# Fitting an antibody Fv to a Demequina lutea transcriptional regulator

How do you grip a surface where acidic side chains sit beside greasy ones? Covering a nonpolar patch is usually favorable, but covering the carboxylates next to it strips them of water, a cost that hydrogen bonds or positive charges must repay. This mostly helical site on a transcriptional regulator from Demequina lutea poses that problem.

Target sequence: MGILTVTHQARRADFTYLRDALGLTAGNLSQHLTVLEDAGLITVEKGYEGKRARTWVQLTRDGKQALRDEIATLKSLIGTIDGA

Starting antibody Fv: VH: QVQLQQSDAELVKPGASVKISCKASGYTFTDFKIHWAKQKPEQGLEWIGYIQPRNGDTKYNEKFKGKATLTADKSSSTAYMQLNSLTSEDSAVYFCKRNGRDHWGQGTTLTVSS VL: DIQMTQSPASLSVSVGETVTITCRASENIGILLAWYQQKQGKSPQLLVYAVSRRMDGVPSRFSGSGSGTQYSLKINSLQSEDFGSYYCQHTNDDNRTFGGGTRLEIK

Here is the predicted structure of the unmutated complex.
Amino acid sequence: MGILTVTHQARRADFTYLRDALGLTAGNLSQHLTVLEDAGLITVEKGYEGKRARTWVQLTRDGKQALRDEIATLKSLIGTIDGA
Amino acid sequence: QVQLQQSDAELVKPGASVKISCKASGYTFTDFKIHWAKQKPEQGLEWIGYIQPRNGDTKYNEKFKGKATLTADKSSSTAYMQLNSLTSEDSAVYFCKRNGRDHWGQGTTLTVSS
Amino acid sequence: DIQMTQSPASLSVSVGETVTITCRASENIGILLAWYQQKQGKSPQLLVYAVSRRMDGVPSRFSGSGSGTQYSLKINSLQSEDFGSYYCQHTNDDNRTFGGGTRLEIK
């Protein structure tokens, strides 16, 4: 949820930005990105900004759909609670 | 719908080379890595490596360095695995698999026989 | 290189029984562990990824667990369609090592 949301808001997020925004260790983030990439929800692209190596993350079409589905579920749940 | 269509079974002689293809359809080819695996009869699976079609980056299982060469052709949405200096130990079924979700090719049987 | 030691190599069991297949990694692999099922003559199919997350359409009788170096796939109340071969895999980008496999046969 957190990784998909932050990456979606940024359109494309680098590893350091995600780590800092989510308060994760580098190793923990790296494992979660591998899981998300293997699930087809993100793409991971290695490149450079100037001379510095950067790792970029973007949502796939499936990743955007998974995020939309989760948001829709939360909105439905909130609507049910409000009626109580 | 995502499909990975592999080339037909091959019968080849020792010392030859072979190139197995994996044609992708139903998705954006450059968005996902293509992995390859080997399965010998009555044995388990071995991971060979992957290729990222967008930029041609590859990673190999150390066991298969020098044996396998992975390439991709973006214009035909096809990944290839070339196997060199074939021996009977290379006789196996070879699978391609897309990264992301569970999409496998149907397998290509390679028989290396004198 | 990380080694994945899977056990048992084969099992002969009856429909309705509960089975546990184990996979031991030579070092800590965290959440990077998947389980595959393979029917004879078919491509493998992903059942579970990230240790415990079932793929869509996989029945709840399949459950994965573990951490560190010890991982398990449990199959409750086996059905006739569950017989076949099972493989664990370490899903690290640098080395995607499979376990040796477990052949699950009807008794």

Every structure and every effect on binding here is computed, and none is measured. Binder residues are marked VH (heavy chain) or VL (light chain), and numbering runs sequentially along each chain rather than following an antibody scheme.

At the start, VH K33, VH R54 and VL R96 form salt bridges with target E37, E45 and D38, respectively, while VL I31, Y49 and A50 gather around target V35. Each variant is made from, and compared with, the best design so far, called the reference.

## VL G30N

True or false: with VL G30N, the Fv is predicted to bind less well than the reference.

Result: True, predicted binding weakens, and the glycine stays. In CDR-L1 it only grazes target Q31, yet with asparagine the Fv cannot be placed reliably. So slight a contact does not explain the loss; the loop may need glycine's small size or backbone freedom.

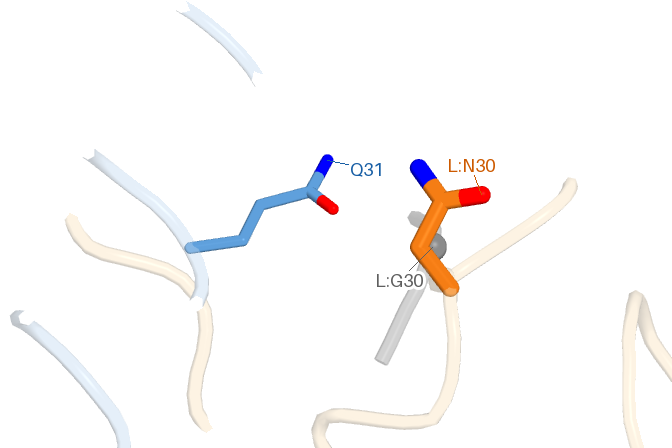
VL G30N beside target Q31, with the old residue in gray, the new one in orange and the target in blue. Only one of the repeated predictions is pictured each time, with dashes for its possible hydrogen bonds; only those that persist from model to model count as bonds in the text.

## VH R54D and VL G30F

Do VH R54D and VL G30F leave predicted affinity intact?

Result: No, it drops sharply, and neither is kept. The complex has no dependable pose. VH R54 in CDR-H2 pairs with target E45, so aspartate could turn attraction into repulsion, while phenylalanine may crowd VL position 30. Either mutation could be responsible.

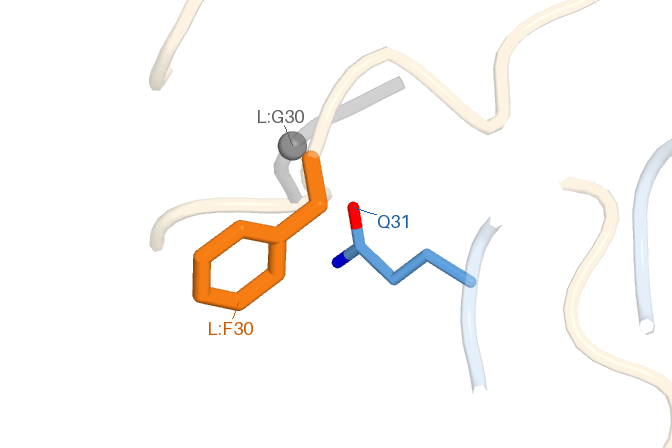
VL G30F near target Q31, with the variant laid onto the reference pose.

## VH R101Y

Is the VH R101Y variant expected to bind worse?

Result: Yes, worse, so the reference stands. VH R101 in CDR-H3 makes a backbone-to-backbone hydrogen bond with target D38. Tyrosine could in principle do the same, but the pose becomes uncertain. Arginine may help shape the loop or offset the site's negative charge.

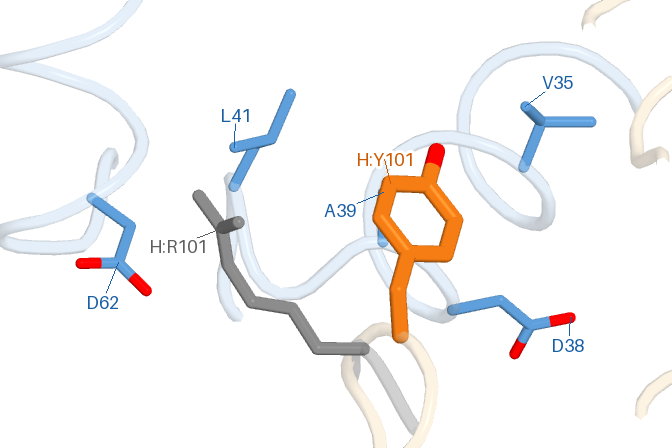
VH R101Y with target V35, D38, A39, L41 and D62.

## VH K33V

A quick check on VH K33V: predicted gain, loss or wash?

Result: A large loss, and lysine stays. VH K33 in CDR-H1 forms a salt bridge with target E37, and with valine no convincing pose emerges. A short, uncharged side chain probably leaves that carboxylate without its partner.

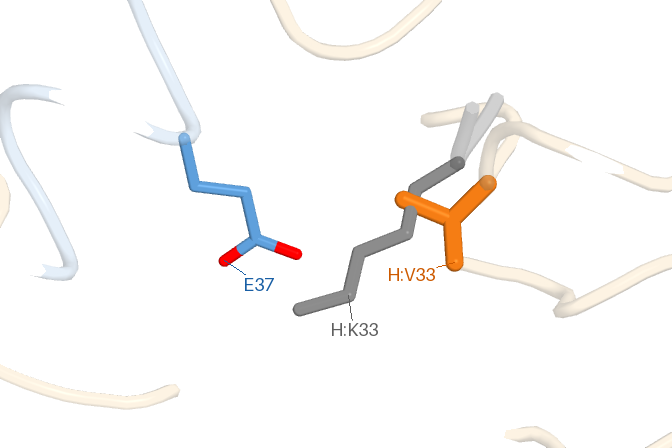
VH K33V near target E37, with the variant overlaid on the reference pose.

## VL D94N

True or false: with VL D94N, modelled binding falls below that of the reference.

Result: False; it is predicted to be far better, and this variant becomes the reference. Neither residue at this CDR-L3 position keeps steady contact with the target, and the changes appear elsewhere. VH F32 settles against target T43, and VH N99 meets target D38 and hydrogen bonds to the backbone of target E37. VL I31 loses its backbone hydrogen bond to target Q31.

Asparagine is nearly aspartate's shape without its charge, so the benefit may come indirectly, through less repulsion from an acidic site.

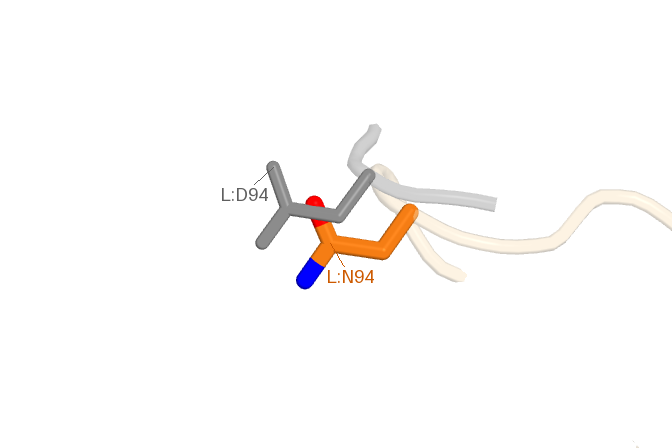
VL D94N, with no target residue close enough to be drawn.

## VL I31F

Does VL I31F leave computed affinity where it is?

Result: No, it increases, and the mutation joins the reference. Both side chains lie against target Q31, H32 and V35, but the broad ring may cover this stretch of helix better. Elsewhere, VL Y49 reaches target L41, VL R53 pairs with target E70, and VL D93 hydrogen bonds to target T34. These gains apparently outweigh the lost packing of VL L32 against target T34 and VL A50 against target V35.

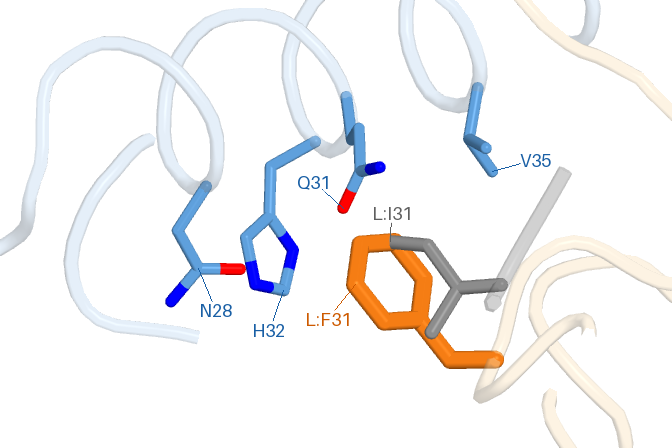
VL I31F with target N28, Q31, H32 and V35.

## VH Q52F and VL F31L

Is the variant with VH Q52F and VL F31L predicted to bind worse?

Result: Yes, far worse, and both are discarded. VH Q52 only brushes target V44, whereas phenylalanine rests against target T43 and E45. VL L31 makes a backbone hydrogen bond to target Q31 but lacks the ring's packing.

The pose shifts. VH F32 trades target T43 for G40, and VH N99 lets go of target E37 and D38, although VL L32 and A50 regain their earlier contacts. New local packing can evidently accompany a poorer overall fit, though neither mutation can be blamed alone.

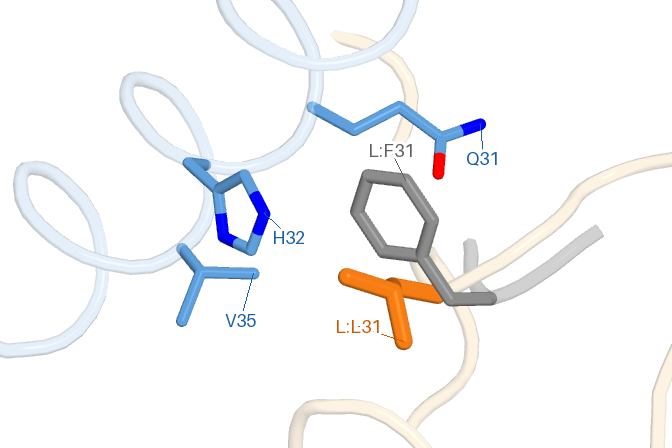
VL F31L with target Q31, H32 and V35, the old binder laid onto the new pose.

## VL Y49R

What is the prediction for VL Y49R: gain, loss or wash?

Result: A large loss, so tyrosine remains. Although it is a framework residue, VL Y49 covers the nonpolar patch of target V35, A39 and L41. With arginine, the Fv finds no reliable placement. The site is acidic overall, but this part of it probably offers a charge little in return for lost water.

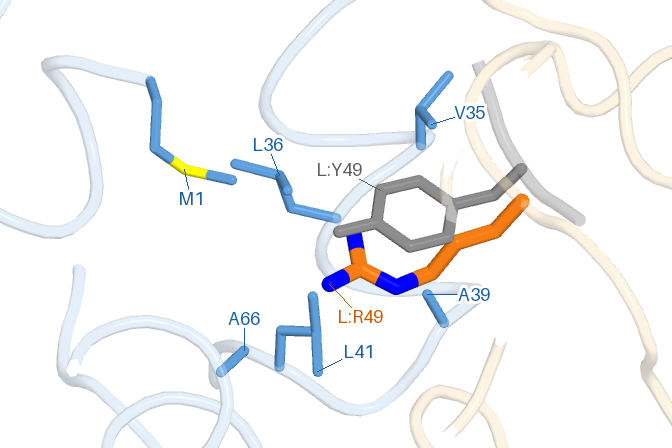
VL Y49R near target V35, L36, A39 and L41, with the variant laid onto the reference pose.

## VL R53K and VL T91V

True or false: with VL R53K and VL T91V, the Fv is no longer expected to match the reference.

Result: False; predicted binding improves, and both are carried forward. In CDR-L2, lysine preserves arginine's salt bridge with target E70. In CDR-L3, valine keeps threonine's light contact with target T34 and D38 and also grazes target V35. Replacing a hydroxyl with a methyl may suit that nonpolar neighbor, but the contacts change little and the credit cannot be divided.

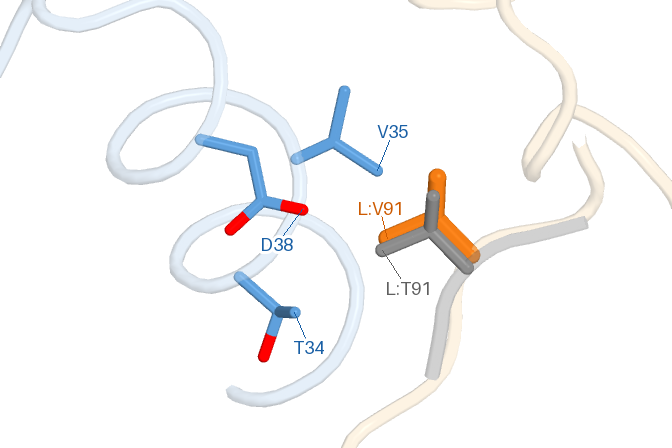
VL T91V with target T34, V35 and D38.

## VL D93S

Does predicted affinity survive VL D93S?

Result: Yes, it is about the same, and the reference is retained. VL D93 in CDR-L3 hydrogen bonds to target S30 and T34, while serine only skims T34. Those bonds may be worth little more than bonds to water, or shedding a negative charge may offset their loss.

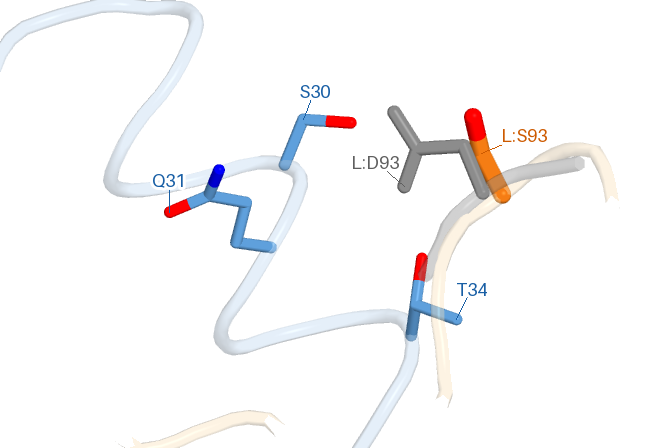
VL D93S with target S30, Q31 and T34.

## VH H103G and VL D93S

Should we expect weaker binding when VH H103G accompanies VL D93S?

Result: No, predicted binding is about equal, and neither is adopted. Serine again gives up the hydrogen bonds to target S30 and T34. VH position 103 in CDR-H3 has no lasting target contact as histidine or glycine, which fits its apparent tolerance.

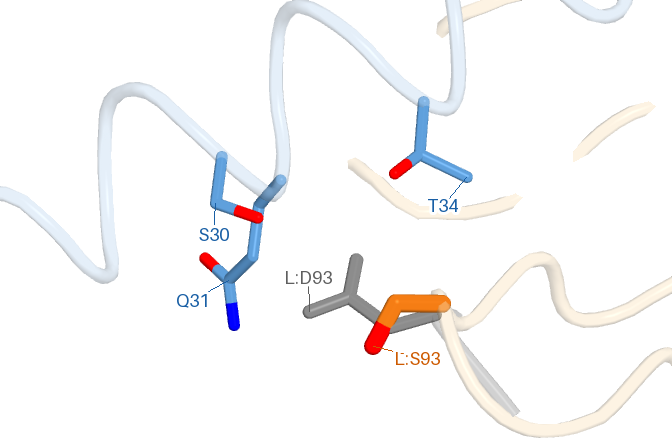
VL D93S in the double variant, with target S30, Q31 and T34.

## VL F31I and VL N92D

Take VL F31I with VL N92D: computed gain, loss or wash?

Result: A loss, and the reference holds. Isoleucine still meets target Q31, H32 and V35, and VL position 92 stays at the fringe of target T34. However, VL K53 loses its salt bridge and VL D93 its hydrogen bonds, while VL L32, A50 and V91 gain packing against target T34, V35 and D38, respectively.

The outcome agrees with the earlier advantage of phenylalanine, though the added negative charge may also contribute.

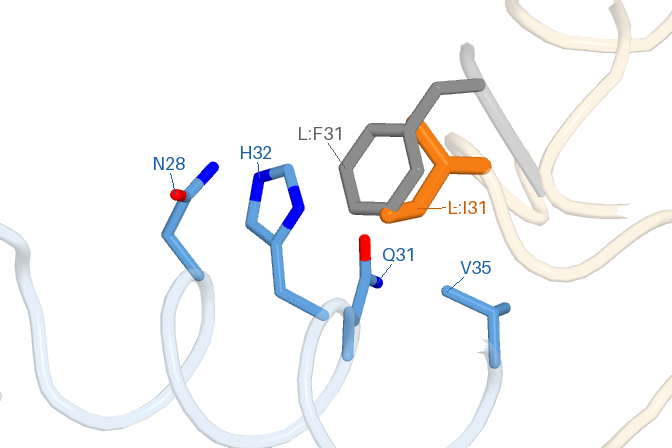
VL F31I with target N28, Q31, H32 and V35.

## VH K33R

True or false: VH K33R weakens predicted binding.

Result: False; the variant is expected to bind about as well, and lysine is kept. Arginine likewise lies against target E37 and forms the salt bridge. Set beside the valine result, this suggests that a long, positive side chain is what matters. The bridge from VL K53 to target E70 disappears without an evident net cost.

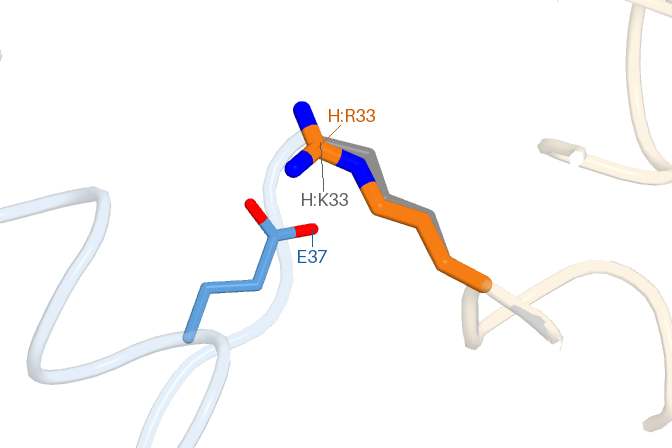
VH K33R with target E37.

## VL K53R and VL D56N

Do VL K53R and VL D56N preserve modelled affinity?

Result: Yes, it is essentially intact, and the reference is unchanged. Arginine maintains the salt bridge with target E70. In the same loop, asparagine removes a negative charge close to target D69 and lightly touches target Q65 and D69. Relieving that repulsion brings no net gain here, so either the effects are small or they cancel.

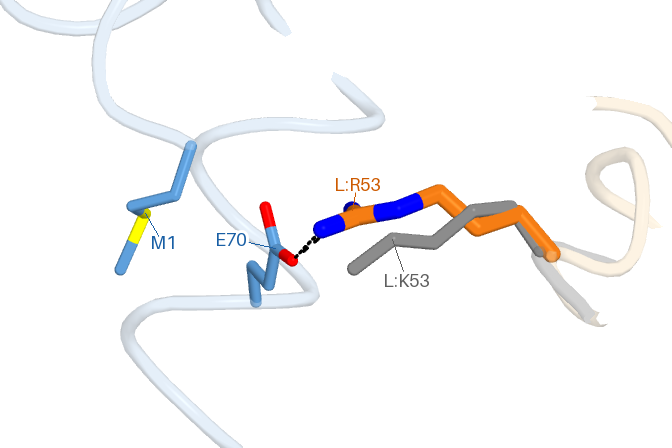
VL K53R with target M1 and E70.

## VL R96N

Is the VL R96N variant predicted to bind worse?

Result: Yes, worse, so arginine stays. VL R96 in CDR-L3 forms a salt bridge with target D38, whereas the shorter, neutral asparagine makes no sustained contact. VH K97 picks up a bridge to target D38 and VL V91 moves against it, but VL D93 loses its hydrogen bonds. The substitute pairing seems not to make up for the original.

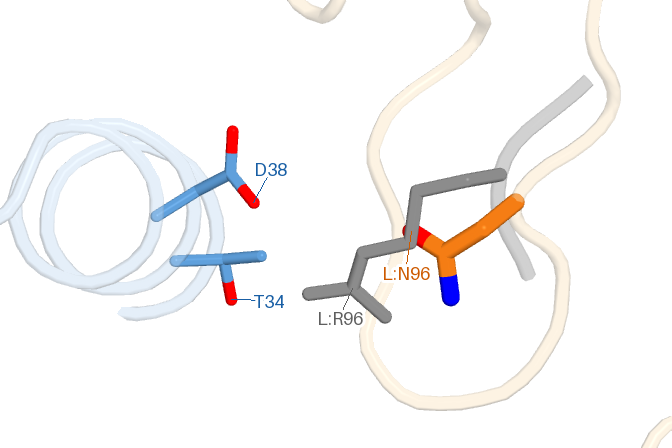
VL R96N with target T34 and D38.

## VH G100L and VL Y49W

A quick check on VH G100L with VL Y49W: predicted gain, loss or wash?

Result: A large loss, and neither is kept. In the reference, VH G100 in CDR-H3 hydrogen bonds backbone to backbone with target D38, and VL Y49 covers target V35, A39 and L41. The variant has no trustworthy pose. Both mutations add bulk where the partners already lie close, so crowding by either is plausible.

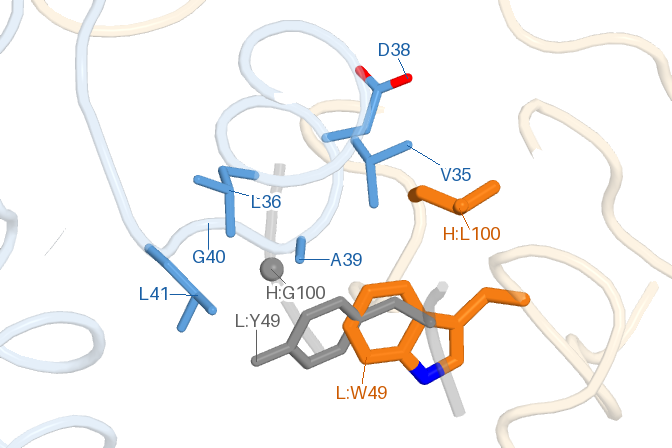
VL Y49W and VH G100L with target V35, L36, D38, A39, G40 and L41.

## The resulting design

The best design is the variant that introduces VL R53K and T91V, on top of VL D94N and I31F. It is predicted to bind far better than the start, and its interface is modelled with confidence.

Final sequence: VH: QVQLQQSDAELVKPGASVKISCKASGYTFTDFKIHWAKQKPEQGLEWIGYIQPRNGDTKYNEKFKGKATLTADKSSSTAYMQLNSLTSEDSAVYFCKRNGRDHWGQGTTLTVSS VL: DIQMTQSPASLSVSVGETVTITCRASENIGFLLAWYQQKQGKSPQLLVYAVSKRMDGVPSRFSGSGSGTQYSLKINSLQSEDFGSYYCQHVNDNNRTFGGGTRLEIK

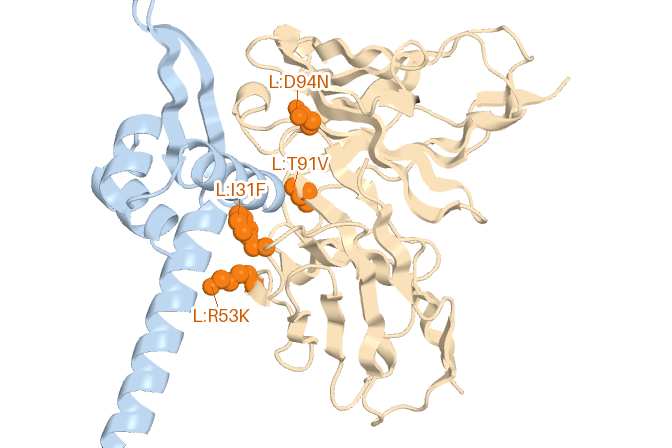
The whole final complex, with the target in pale blue, the binder in pale orange and the side chains that differ from the start as orange spheres.

## What this target wants

The predictions favor long, positive side chains facing the central acids: lysine or arginine at VH 33 for target E37, and arginine at VL 96 for target D38. VH N99 and G100 add hydrogen bonds to the backbone of the same stretch. VH F32 and R54 lie along the neighboring target strand, and either lysine or arginine at VL 53 can reach target E70, though that bridge appears dispensable.

Around target V35, they favor aromatic cover, with phenylalanine at VL 31 and tyrosine at VL 49. They also prefer neutral asparagine to aspartate at VL 94, despite the lack of direct contact. That preference is specific to the position, since variants removing the acids at VL 56 or 93 show no gain.

The predictions argue against removing the charges that face target E37 and D38, putting arginine on the nonpolar patch, swapping VH R101 for tyrosine, or enlarging VL G30. An acid at VH 54 or VL 92 and extra bulk at VH 52, VH 100 or VL 49 also look risky, although each appears only alongside another mutation.